Student: The target is an AMP-dependent synthetase/ligase domain-containing protein from Nitrobacteraceae: MSAPEQLTDLANMVRERAKTRGDAIAYEFEGRQTSFSEFDIKTNRVANALIAMGIKPGERIAYLGKNSDFYFELLMGAMKAKVVMAPVNWRLAGPEIAFIVSDCKAPVLFVGPEFITQVRNIKSQLPDVRTVITTEGGAPEWQDFMAWRDAANASDPKDPDQPEGHRDPALYVGHHGQRSKARSATILTWPKPP

The starting binder is a nanobody of 117 residues: QVQLVESGGGLVQPGGSLRLSCAASRSLSIFAYIGWYRQAPGKERESVASHMPGRSPAYADSVKGRFTISRDNAKNTVYLQMNSLKPEDTAVYYCTTYSKREKSVSWGQGTQVTVSS

Where do they meet?

Tutor: All structures and outcomes here come from computation, not measurement. The site is largely helical, with target Pro95, Ala98 and Phe99 offering nonpolar surface, and Glu96, Ser102, Ser124, Gln125 and Asp128 offering polar groups. The nanobody uses its three binding loops, CDR1 to CDR3, and some framework. Numbering runs sequentially along each chain, without an antibody scheme.

Student: The first candidate changes binder alanine 32 to valine in CDR1 and tyrosine 59 to asparagine in CDR2. Ala32 rests against target Phe99, while Tyr59 grazes target Ser124. Would you expect the pair to destabilise the complex?

Tutor: No, the complex is likely stabilised, and this becomes the baseline. Val32 still meets Phe99 and the Asn59 backbone hydrogen-bonds to Ser124, though binder Ser47 loses its packing against target Gln125. Valine may cover the aromatic ring better, but the credit could belong to either mutation.

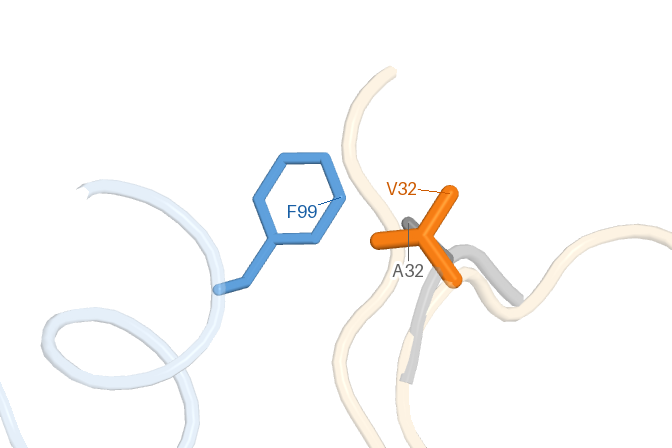
Alanine 32 to valine, with the old side chain gray, the new one orange and target Phe99 blue. Here and below, any dashes link polar atoms that lie close in one sampled model; the text counts only contacts that most of the models share.

Student: In CDR3, binder Tyr98 lies against target Glu96 and Phe99 and hydrogen-bonds to that glutamate. Does tyrosine 98 to asparagine help or hurt?

Tutor: It hurts badly in the prediction, leaving no reliable bound arrangement. Asparagine can form hydrogen bonds, but is probably too small to replace the ring's packing.

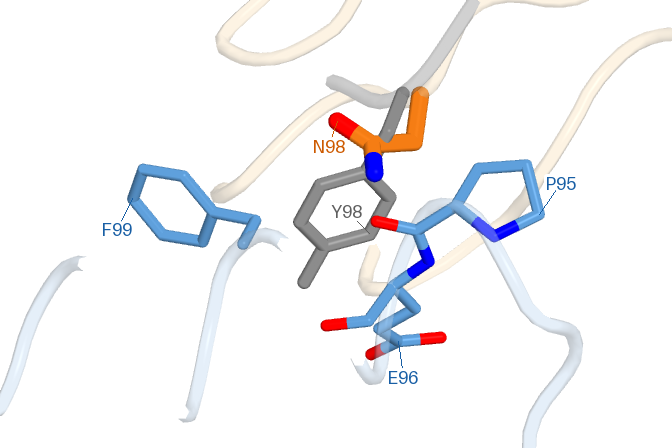
Tyrosine 98 to asparagine, overlaid on the baseline pose beside target Pro95, Glu96 and Phe99.

Student: Binder Tyr33 in CDR1 touches target Pro95 and Gln125, hydrogen-bonding to the latter, while Ala58 in CDR2 brushes target Ser124 and Gln125. Explain briefly how tyrosine 33 to leucine with alanine 58 to glutamine changes binding.

Tutor: It sharply erodes predicted binding, and the nanobody cannot be placed with confidence. Leucine lacks both ring and hydroxyl, and glutamine may crowd its neighbours, so either could be responsible.

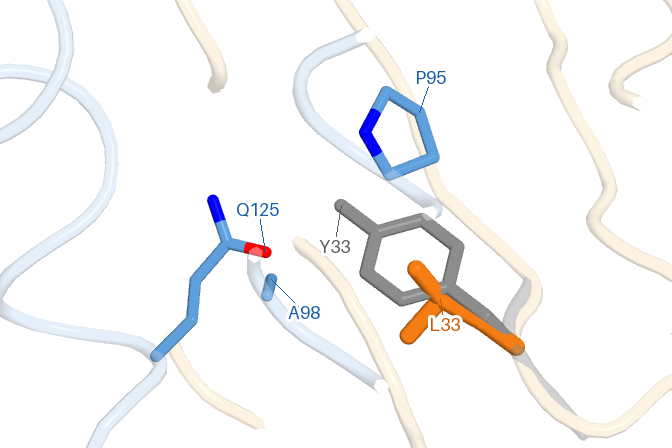
Tyrosine 33 to leucine, overlaid on the baseline pose beside target Pro95, Ala98 and Gln125.

Student: Binder Arg55 in CDR2 forms a salt bridge with target Asp128, touches Ser102 and hydrogen-bonds to its backbone, and sits near the target's positive Lys105. Binder Val32 meets target Phe99. Would you expect valine 32 to phenylalanine with arginine 55 to proline to destabilise the complex?

Tutor: Yes, it is likely much less stable, with no dependable pose. Proline cannot make arginine's polar contacts and restricts the backbone, while phenylalanine may be too bulky. Their effects cannot be separated here.

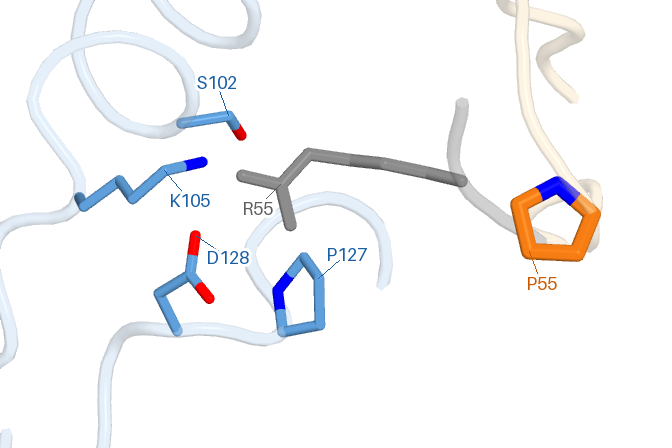
Arginine 55 to proline, overlaid on the baseline pose beside target Ser102, Lys105, Pro127 and Asp128.

Student: At that same contact with target Phe99, does valine 32 to isoleucine alone help or hurt?

Tutor: It is predicted to hurt greatly. There are no trustworthy contacts to explain so large an effect from one extra carbon, though it suggests that space here is tight.

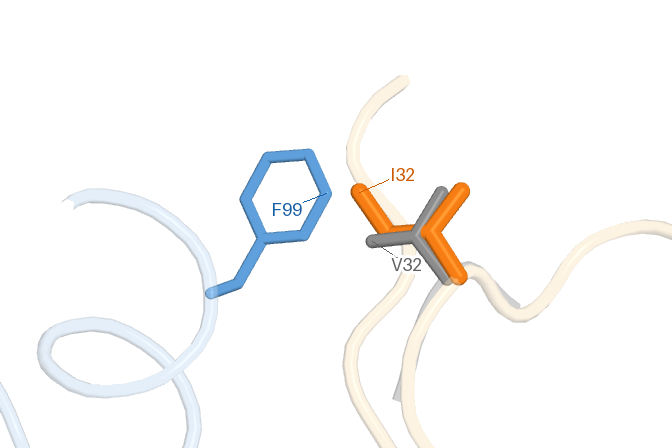
Valine 32 to isoleucine beside target Phe99.

Student: Binder Val105 in CDR3 sits against target Ala93 and Pro95. How does valine 105 to tyrosine change binding?

Tutor: It severely erodes modelled binding, and no convincing complex emerges. A compact side chain suits close approach to these small residues, whereas tyrosine probably holds the surfaces apart.

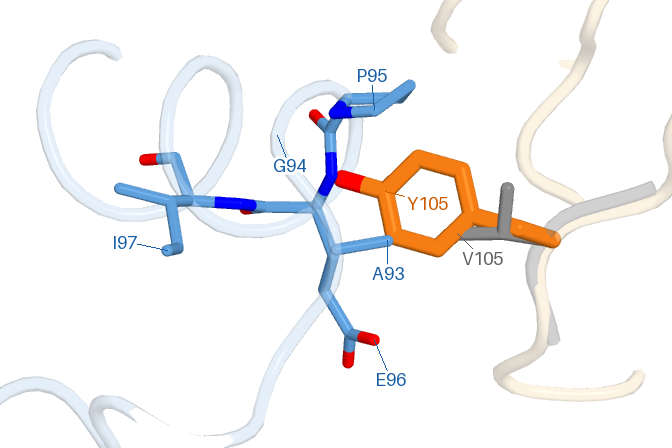
Valine 105 to tyrosine, overlaid on the baseline pose beside target Ala93 through Ile97.

Student: Binder Ser50 in CDR2 touches target Gln125 and hydrogen-bonds to it. Would you expect serine 50 to aspartate to destabilise the complex?

Tutor: Yes, likely by a lot, and the binding geometry becomes uncertain. Aspartate is larger and charged, and taking its carboxylate out of water may cost more than a neutral glutamine can repay.

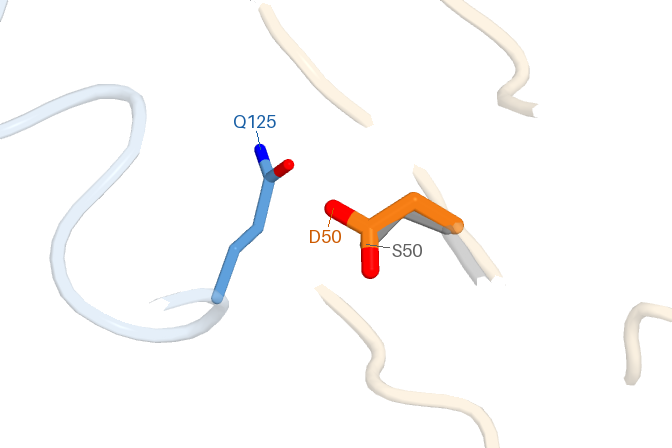
Serine 50 to aspartate, overlaid on the baseline pose beside target Gln125.

Student: Return to binder Val32, on target Phe99, and binder Arg55, which engages target Ser102 and Asp128. Does valine 32 to tyrosine with arginine 55 to aspartate help or hurt?

Tutor: The pair hurts computed binding heavily and gives no credible pose. Aspartate might suit target Lys105, but would face a like charge at Asp128. Tyrosine may also overfill a position where even isoleucine fares poorly, so the arginine's own importance remains unclear.

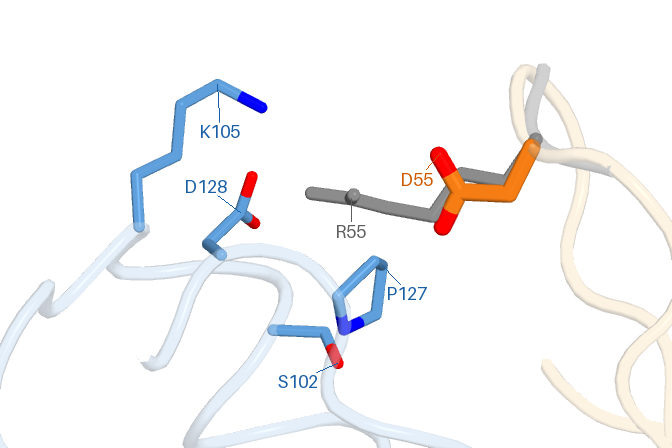
Arginine 55 to aspartate, overlaid on the baseline pose beside target Ser102, Lys105, Pro127 and Asp128.

Student: Binder Met52 in CDR2 spans target Ala98, Phe99 and Ser102. How does methionine 52 to leucine change binding?

Tutor: It erodes predicted binding. Leucine keeps only Phe99. Elsewhere, binder Tyr33 gains contact with target Ala98, and at target Gln125, binder Tyr37 gains a hydrogen bond, Ser47 regains packing and Ser50 loses its hydrogen bond. The gains apparently cannot replace the reach of methionine's flexible, unbranched chain.

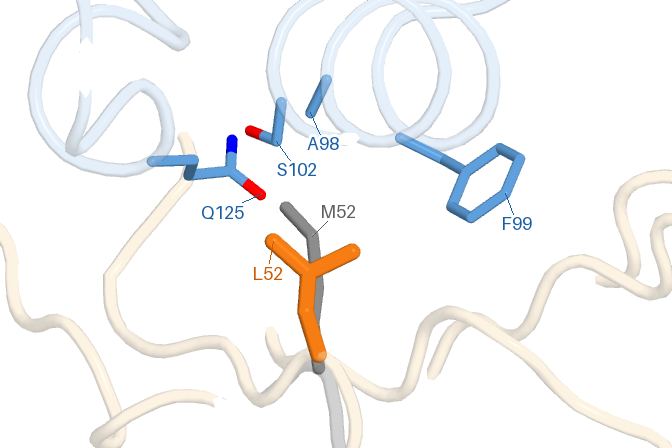
Methionine 52 to leucine beside target Ala98, Phe99, Ser102 and Gln125.

Student: In the baseline, binder Tyr33 contacts target Pro95 and Gln125. Would you expect tyrosine 33 to alanine to destabilise the complex?

Tutor: Yes, it is likely destabilised severely, with no settled placement. This mutation comes alone, so it shows that the prediction depends on the tyrosine. Aromatic rings pack well against proline, and alanine probably leaves a gap.

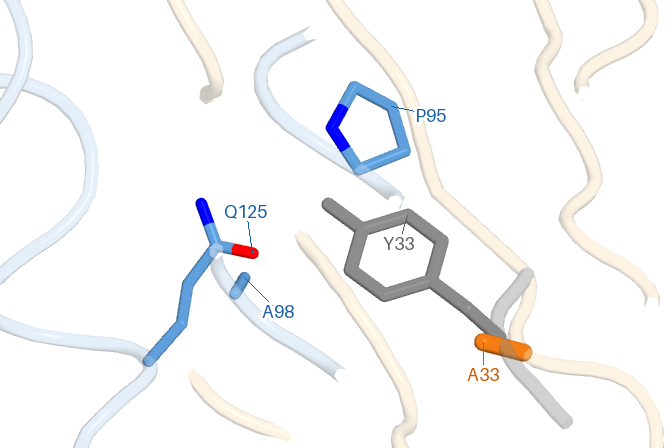
Tyrosine 33 to alanine, overlaid on the baseline pose beside target Pro95, Ala98 and Gln125.

Student: Take that same tyrosine together with binder Asn59, whose backbone bonds to target Ser124. Does tyrosine 33 to glycine with asparagine 59 to tyrosine help or hurt?

Tutor: It hurts predicted binding greatly, and the contacts cannot be trusted. Given the alanine result, losing the ring at 33 could be enough, although the reversion at 59 may contribute.

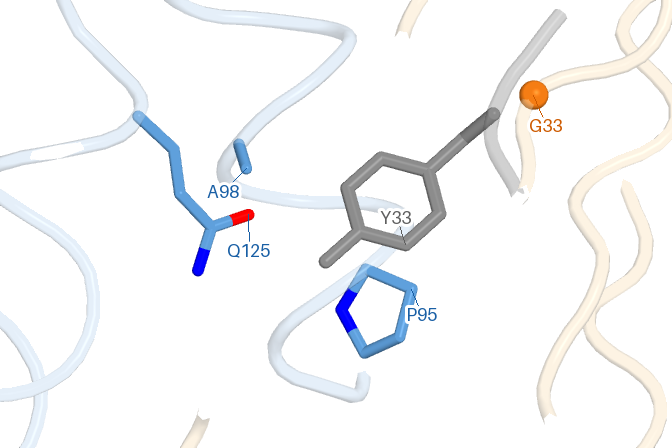
Tyrosine 33 to glycine, overlaid on the baseline pose beside target Pro95, Ala98 and Gln125.

Student: At that contact with target Ser124, how does asparagine 59 to valine alone change binding?

Tutor: It leaves predicted binding about as it is, and the baseline keeps Asn59. Valine only skims Ser124, without the backbone hydrogen bond, which suggests that this bond contributes little.

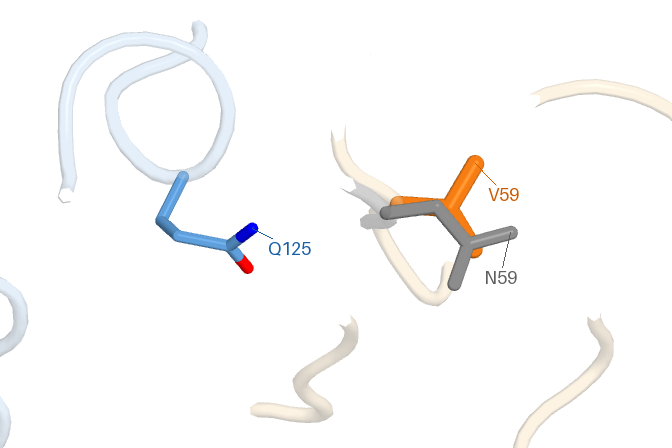
Asparagine 59 to valine, shown with target Gln125.

Student: Binder Tyr98 has its hydrogen bond to target Glu96 and its packing against Glu96 and Phe99. Would you expect tyrosine 98 to phenylalanine to destabilise the complex?

Tutor: No, the complex is likely stabilised, and this is the new baseline. Phe98 keeps both packing contacts without the hydrogen bond, and binder Ser50 also loses its bond to target Gln125. Taken with the asparagine result, this suggests the ring is what matters. The hydroxyl may not repay the cost of shedding water.

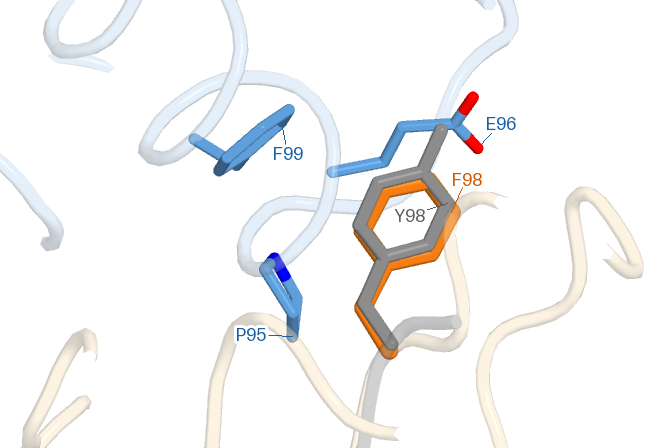
Tyrosine 98 to phenylalanine beside target Pro95, Glu96 and Phe99.

Student: Binder Ser50 now simply rests against target Gln125. Does serine 50 to alanine help or hurt?

Tutor: It helps in the prediction, so Ala50 joins the baseline. Alanine still touches Gln125. Binder Tyr33 shifts its packing from target Gln125 to Ala98, while binder Arg55 trades packing against target Ser102 for another hydrogen bond to it and reaches target Pro127. Removing a hydroxyl with no partner on the target plausibly makes burial easier, though those shifts may also count.

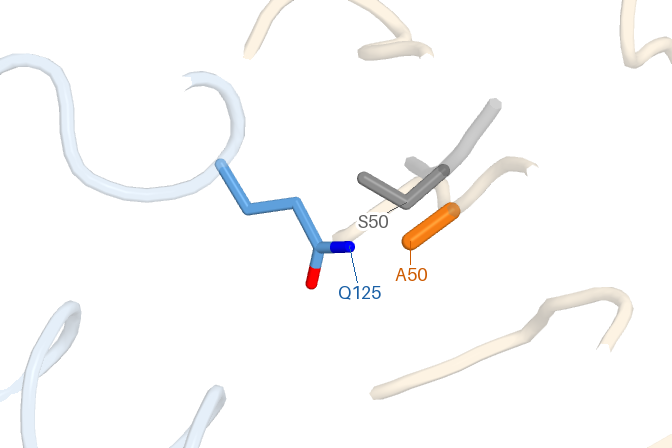
Serine 50 to alanine beside target Gln125.

Student: With binder Ala50 against target Gln125 and binder Asn59 bonded to target Ser124, explain how alanine 50 to arginine plus asparagine 59 to phenylalanine changes binding.

Tutor: It strongly erodes expected binding, leaving no well-defined complex. Arginine is the likelier cause, since position 50 also rejects charged aspartate while 59 tolerates valine, but phenylalanine cannot be ruled out.

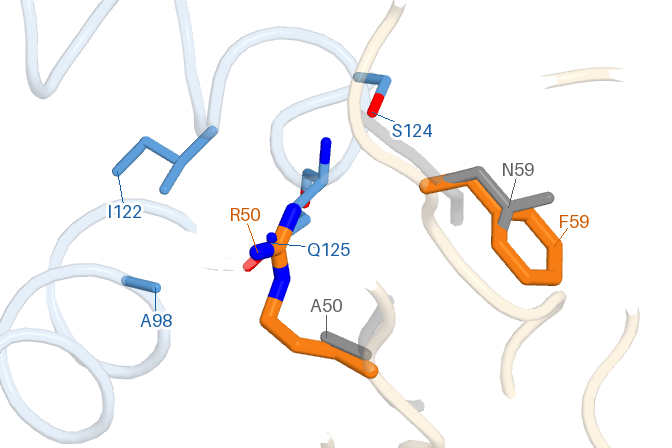
Alanine 50 to arginine and asparagine 59 to phenylalanine, overlaid on the baseline pose beside target Ala98, Ile122, Ser124 and Gln125.

Student: Binder Met52 now touches target Gln125 as well as Ala98, Phe99 and Ser102. Would you expect methionine 52 to asparagine to destabilise the complex?

Tutor: Yes, a large loss of stability is likely, and no reliable pose remains. Like leucine, asparagine lacks methionine's reach, and its polar amide probably suits this largely nonpolar patch even less.

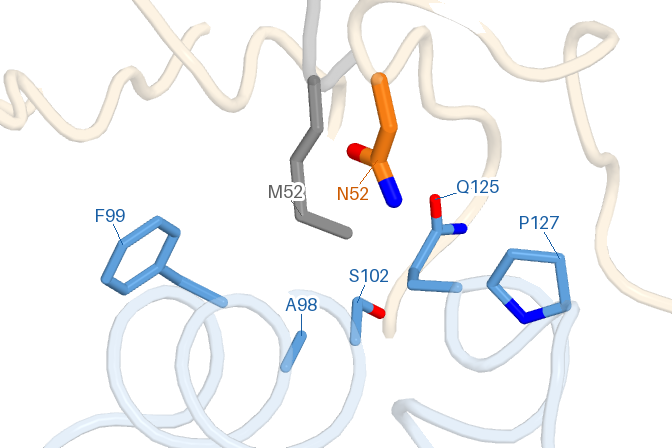
Methionine 52 to asparagine beside target Ala98, Phe99, Ser102, Gln125 and Pro127.

Student: Which candidate comes out best overall?

Tutor: The one carrying alanine 32 to valine, serine 50 to alanine, tyrosine 59 to asparagine and tyrosine 98 to phenylalanine. It has a confidently modelled interface and is predicted to bind far better than the starting design.

Its sequence is: QVQLVESGGGLVQPGGSLRLSCAASRSLSIFVYIGWYRQAPGKERESVAAHMPGRSPANADSVKGRFTISRDNAKNTVYLQMNSLKPEDTAVYYCTTFSKREKSVSWGQGTQVTVSS

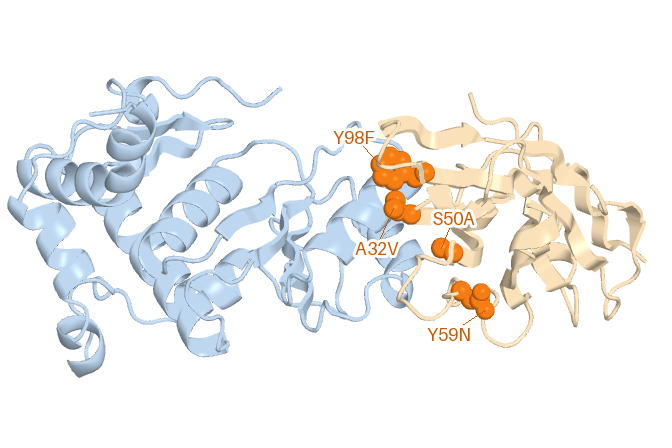
The whole final complex, with the target pale blue, the binder pale orange and side chains that differ from the start as orange spheres.

Student: So what does this target want from a binder?

Tutor: The predictions favor closely fitted, mostly nonpolar cover over target Pro95, Ala98 and Phe99. On the binder, that means tyrosine at 33, an aromatic ring at 98 with phenylalanine preferred, long and flexible methionine at 52, and compact valines at 32 and 105. Against target Gln125, they favor a small, uncharged residue at binder position 50, with alanine ahead of serine.

Binder Arg55 supplies polar contacts to target Ser102 and Asp128 and looks worth keeping, though it is never changed alone. Position 59 accepts asparagine or valine. Binder Tyr37, Thr96 and Trp107 also surround target Pro95, but their preferences are untested.

The predictions argue against extra bulk at binder positions 32 and 105, charge at 50, shorter side chains at 52, and losing the ring at 33 or 98.